Mutating a minibinder against a CDC48 N-terminal subdomain

The target is the CDC48 N-terminal subdomain domain-containing protein from Thermoprotei.

Target sequence: MYVVSEKAAEEGKKRDIKALVAVIPPATQLRKREGPKVKERRIRVRLKPDIKEGELHISPSLAQELSIKEVAELSVPGKKKMRFKAVLDDKVPVNEVWVSEEVMKERGVADNTLATVRGA

Starting binder: SLRKKRIVEEFMRKLKKIDIYHNEPKYVTNLAWNILKNLIKPYLSKSILEEQRKQFFKIFIDYDEEMLTRLQLKIMKETMKKLAKIFVKFIP

All structures and binding effects here are computed rather than measured, and could be mistaken.

1. Q: Might D64H+Q72D make the starting design a weaker binder? A: Not weaker; it is predicted to be stronger, and becomes the reference. Binder D64 has no lasting contact, whereas H64 hydrogen-bonds to target R42 through both backbone and side chain. Q72D gives up a faint touch on target L30. The binder also repositions, bringing its Y21 against R42. Engaging that strand plausibly helps, though neither mutation is tested alone.

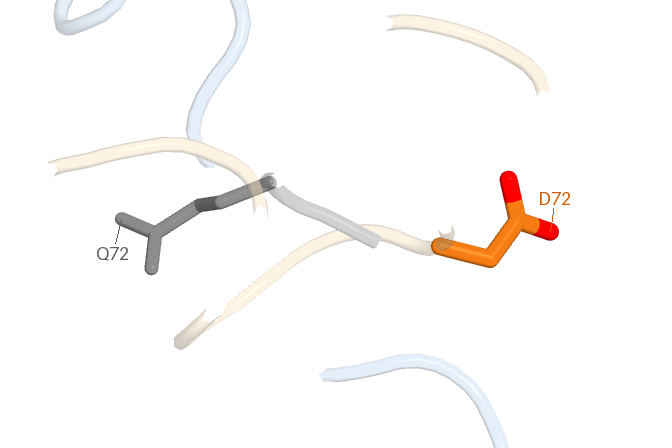
Q72D, with the old binder overlaid on the new pose and no target residue near enough to draw; close-ups show old side chains gray, new ones orange and target residues blue. Each close-up shows one of several predicted models, with close polar atoms joined by dashes; the description keeps to bonds found in a majority of the models.

2. Q: How would S47N+E51D+Y63E change the interaction? A: It would weaken it greatly, by prediction. In the reference, binder S47 and E51 engage target K14, while binder Y63 lies against target I24, A27 and L30. The mutant cannot be placed reliably, so its contacts are unknown, but a charged glutamate seems a poor substitute for a ring on that nonpolar patch.

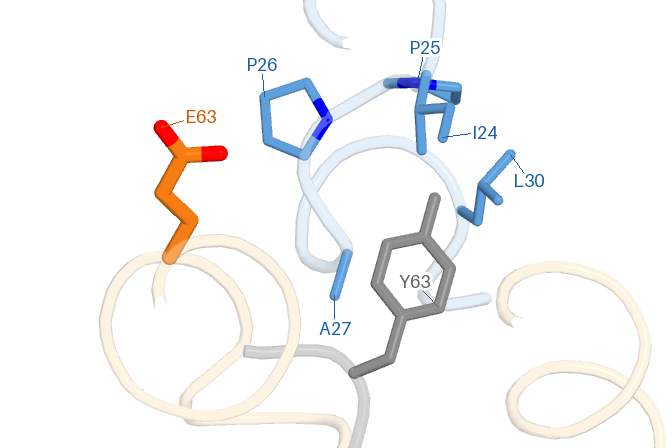
Y63E, with the mutant overlaid on the earlier pose, beside target I24, P25, P26, A27 and L30.

3. Q: Does E51D+L71I bring stronger binding than the reference? A: No, predicted binding weakens. Binder E51, in helix 3, reaches target K14, I17 and K18, but the shorter aspartate reaches only K14. Binder position 71 touches target L30 either way, so lost reach at 51 is the likelier cause.

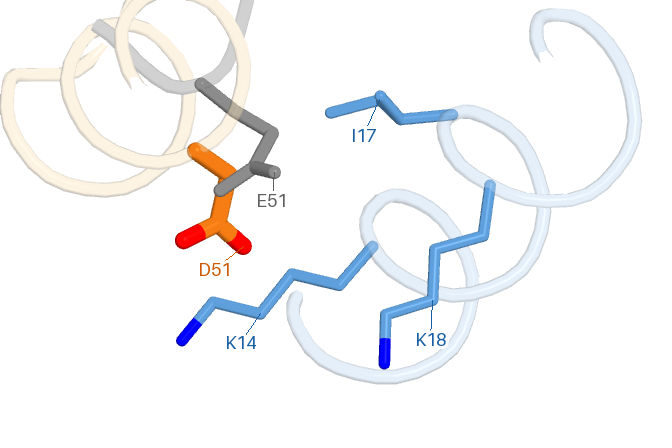
E51D with target K14, I17 and K18.

4. Q: Does L36F+Q52M+L68T cost us any binding? A: No, it gains in the model, and this mutant is the new reference. In a binder loop, L68 leans on target R42; T68 instead rests against target R41 and pairs backbone to backbone with R42. Binder M52 keeps glutamine's contact with target I17, offering a greasier partner, while F36 stays off the interface. Binder H22 also picks up target L114 and T116. Credit cannot be divided among the mutations.

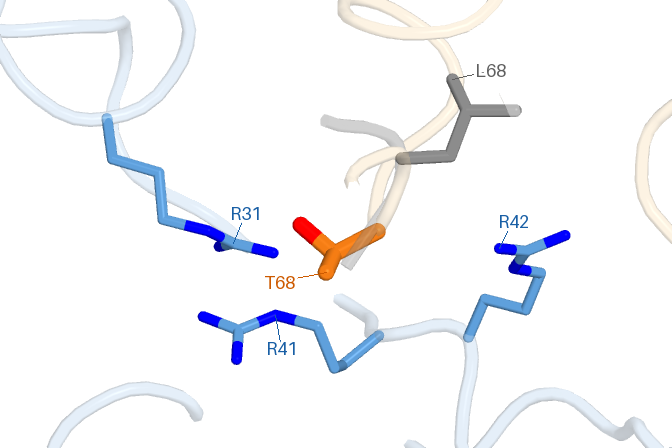
L68T with target R31, R41 and R42.

5. Q: Is binding diminished in the E24K+D62I mutant? A: Yes, the prediction is sharply diminished. Binder E24 forms a salt bridge with target R44, which a positive lysine cannot replace. Binder D62 hydrogen-bonds to the backbone of target A27, which isoleucine only grazes. Nearby in sequence to the lost bridge, binder H22 lets go of target L114, A115 and T116.

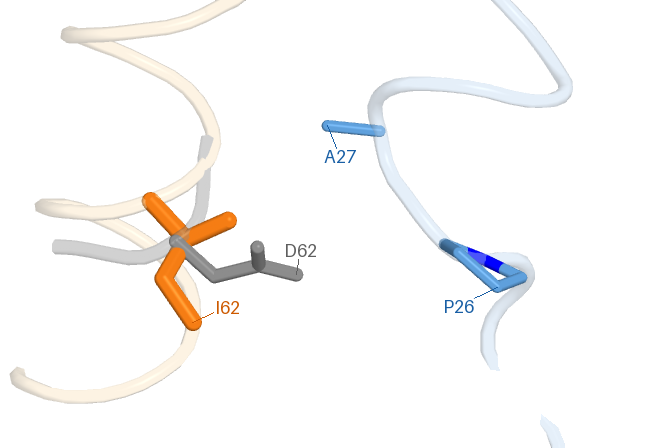
D62I with target P26 and A27.

6. Q: Judge the T29A mutant: does binding drop? A: No, computed binding climbs, and T29A joins the reference. Neither side chain at this position in binder helix 2 holds on to the target. Elsewhere, binder Y63 gains hydrogen bonds to target Q29 and the P26 backbone, while binder D62 leaves target A27. Alanine favors helices, so the benefit may be indirect.

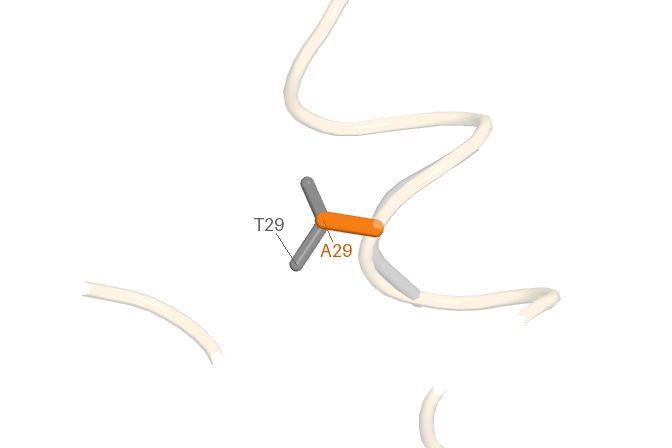
T29A, with no target residue near enough to draw.

7. Q: Could you tell me whether E66R makes this a weaker binder? A: Yes, a weaker binder is predicted. E66, late in binder helix 3, touches target A27 and forms a salt bridge with target R31. Arginine keeps A27 and adds target T28 but forfeits the bridge, suggesting that opposite charge matters more here than extra contact.

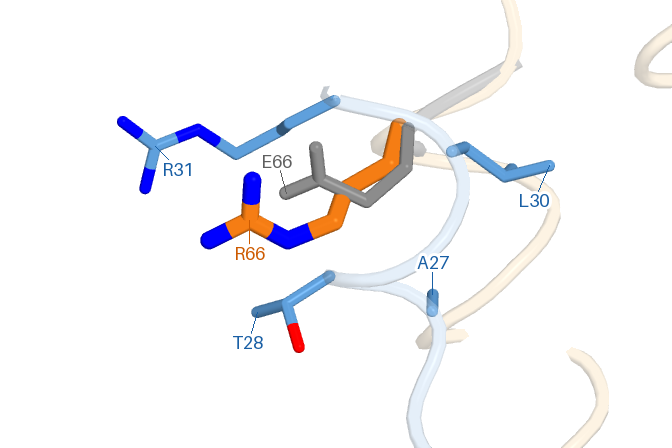
E66R with target A27, T28, L30 and R31.

8. Q: How would I59D+T68Q change the interaction? A: It likely wouldn't, according to the model, so the reference stays. Binder I59 nestles against target V21 and I24, which aspartate only brushes. Binder Q68 keeps the R41 contact and R42 backbone pairing, and also reaches target R31. Either a gain offsets a loss, or both positions are tolerant.

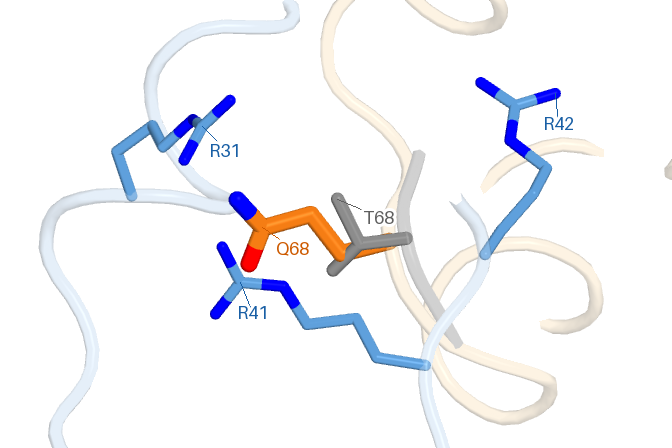
T68Q with target R31, R41 and R42.

9. Q: Does E51D+Y63F+F87Y bind more strongly than the reference? A: No, modelled binding weakens severely. Without its hydroxyl, binder residue 63 loses its hydrogen bonds to target Q29 and the P25 and P26 backbone, along with contact to L30. Binder D51 again falls short of target K18. Binder Y87 settles against target I17 more firmly than phenylalanine does, evidently without making up for the rest.

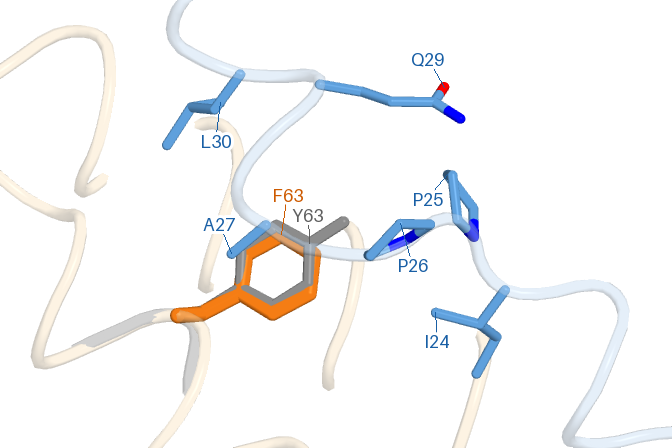
Y63F with target I24, P25, P26, A27, Q29 and L30.

10. Q: Does Y21W+L83V cost us anything? A: Yes, much of the predicted binding is lost. Binder W21 keeps tyrosine's hold on target R42 and adds a hydrogen bond to target T116, but neighboring H22 loses target L114. In binder helix 4, L83 covers target V21 and I24, while the smaller valine reaches only I24. Either crowding in the loop or thinner hydrophobic cover could be responsible.

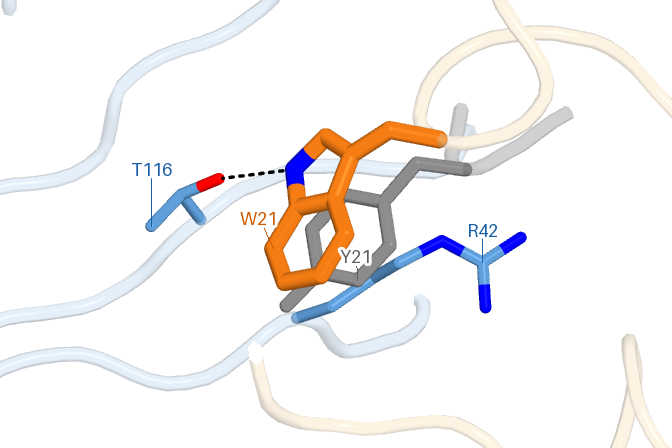
Y21W with target R42 and T116.

11. Q: Is binding diminished with S47P+M67N? A: Yes, heavily so in the prediction. Binder S47, at the start of helix 3, hydrogen-bonds to target K14; proline cannot, and rests against target E10 instead. Binder N67 retains methionine's backbone bond to target R42. Further off, binder Y63 loses its bonds to target P26 and Q29, and binder D72 leaves target L30, so the damage may extend beyond the mutated sites.

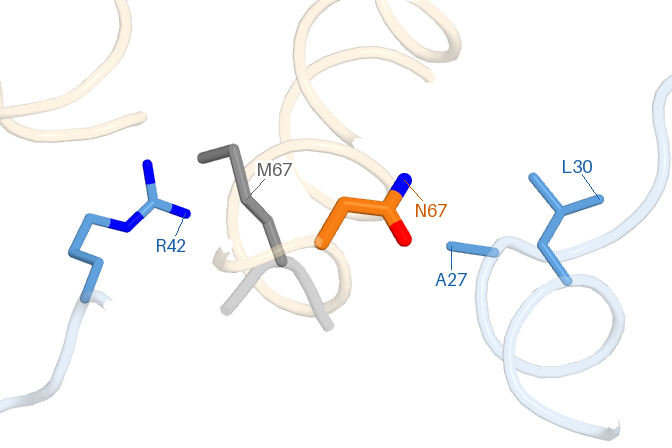
M67N with target A27, L30 and R42.

12. Q: Judge E24K+I48V+E51R: does binding drop? A: Yes, computed binding drops steeply. Binder K24 again lacks the salt bridge to target R44. Binder I48 sits against target E10 and K13, whereas valine merely skims I17. Binder R51 puts a positive charge close to target K14, and the whole binder moves. Both charge reversals look ill suited to these basic surfaces.

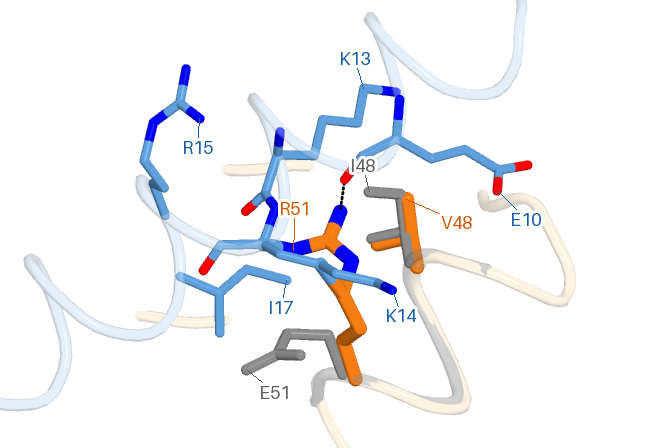
E51R+I48V, with the old binder overlaid on the new pose, beside target E10, K13, K14, R15 and I17.

13. Q: Might E24S make this a weaker binder? A: Yes, far weaker by prediction. Serine gives up the salt bridge to target R44 and finds no replacement. The binder changes position, and its H22 comes away from target P77, L114 and A115. This lone, neutral substitution shows that positive charge isn't needed to do harm: the glutamate appears to anchor its loop.

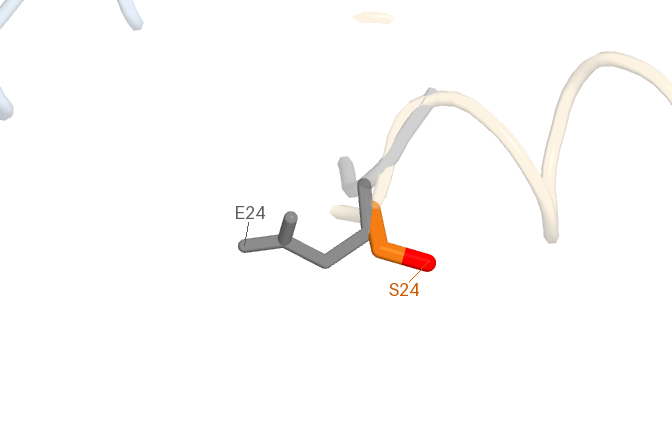
E24S, with the old binder overlaid on the new pose and no target residue near enough to draw.

14. Q: How would Y21W+Q55W change the interaction? A: It is expected to weaken it greatly. Binder W21 again adds a bond to target T116, and binder W55 extends glutamine's contact with target V21 to K18. Yet binder H22 loses target L114, A115 and T116. Both Y21W mutants disturb H22, hinting that the larger ring displaces its neighbor, though Y21W is never tested alone.

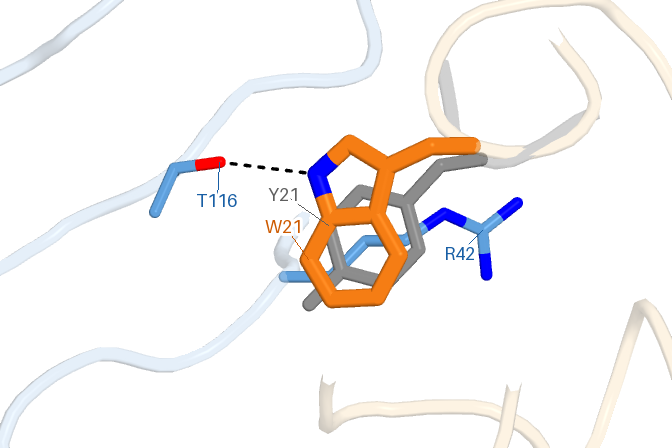
Y21W with target R42 and T116.

15. Q: Does E24R+T68I bring stronger binding than the reference? A: No, predicted binding falls a long way. Binder R24 replaces the salt bridge with a like charge beside target R44. Binder I68 preserves threonine's contact with target R41 and its backbone pairing with R42, which points to position 24 as the problem.

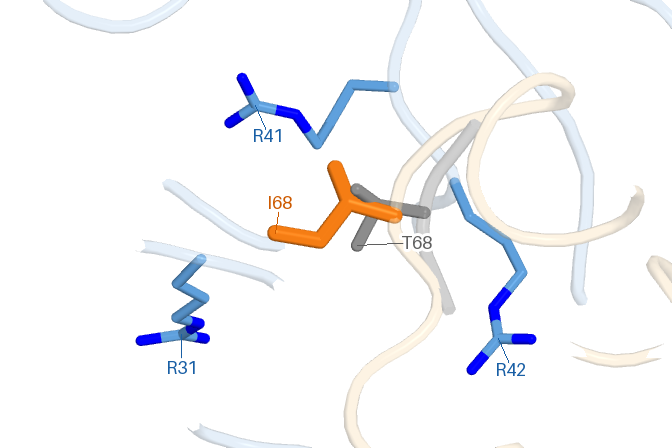
T68I with target R31, R41 and R42.

16. Q: Does I48F+M52E cost us any binding? A: Yes, the model shows a large loss. In the reference, binder I48 fits against target E10 and K13, and binder M52 against target I17. No dependable arrangement emerges for the mutant, so contacts cannot explain the result. A bulky ring may not fit, and glutamate may suit the nonpolar I17 poorly.

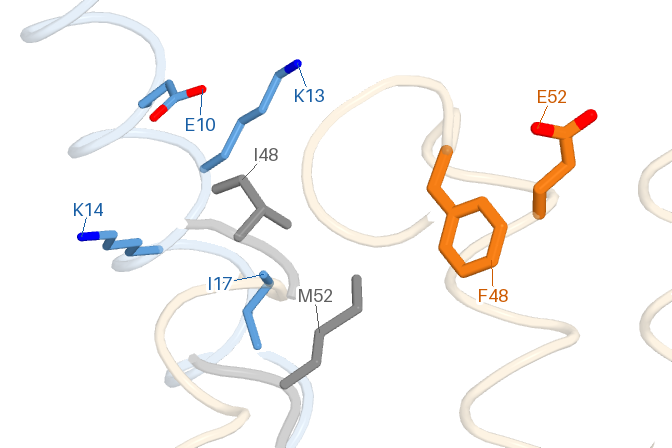
I48F+M52E, with the mutant overlaid on the earlier pose, beside target E10, K13, K14 and I17.

The best design is mutant 6, which carries T29A+L36F+Q52M+D64H+L68T+Q72D. It is predicted to bind far better than the start, with a confidently modelled interface.

Final binder: SLRKKRIVEEFMRKLKKIDIYHNEPKYVANLAWNIFKNLIKPYLSKSILEEMRKQFFKIFIDYHEEMTTRLDLKIMKETMKKLAKIFVKFIP

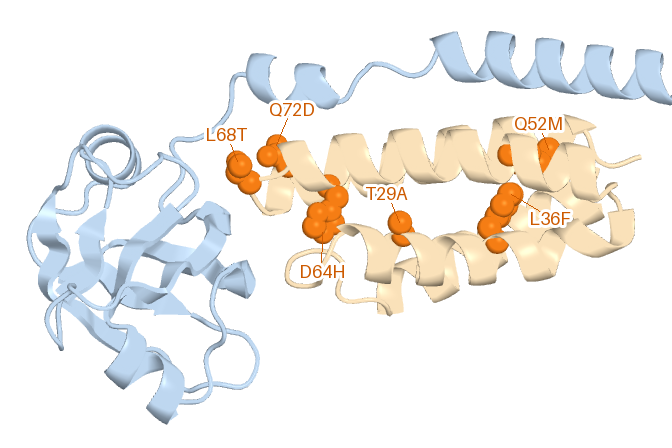
The final complex, with the target pale blue, the binder pale orange and side chains that differ from the start as orange spheres.

What does this target want? The predictions favor acidic partners for its arginines: binder E24 for target R44 and binder E66 for target R31, each supported by a single mutation. They also favor hydrogen bonds to target R42 from binder Y21, H64 and the backbone at 67 and 68, where position 68 keeps its pairing as threonine, glutamine or isoleucine. Binder H22 is best left seated against target P77, L114, A115 and T116.

Along the target's helical face, the favored design has nonpolar binder residues I48, M52, L83, I86 and F90 covering the stretch from target E10 to I24, with binder S47 and a full-length E51 meeting target K14. Binder Y63 supplies both a ring and a hydroxyl for target P25 to L30. Away from the interface, alanine is preferred to threonine at binder position 29.

The predictions argue against losing the acid at binder position 24 or reversing the charge at 66. More tentatively, since these changes come in combinations, they also disfavor shortening or reversing E51, replacing S47 or Y63, shrinking L83, resizing I48 and putting tryptophan at 21.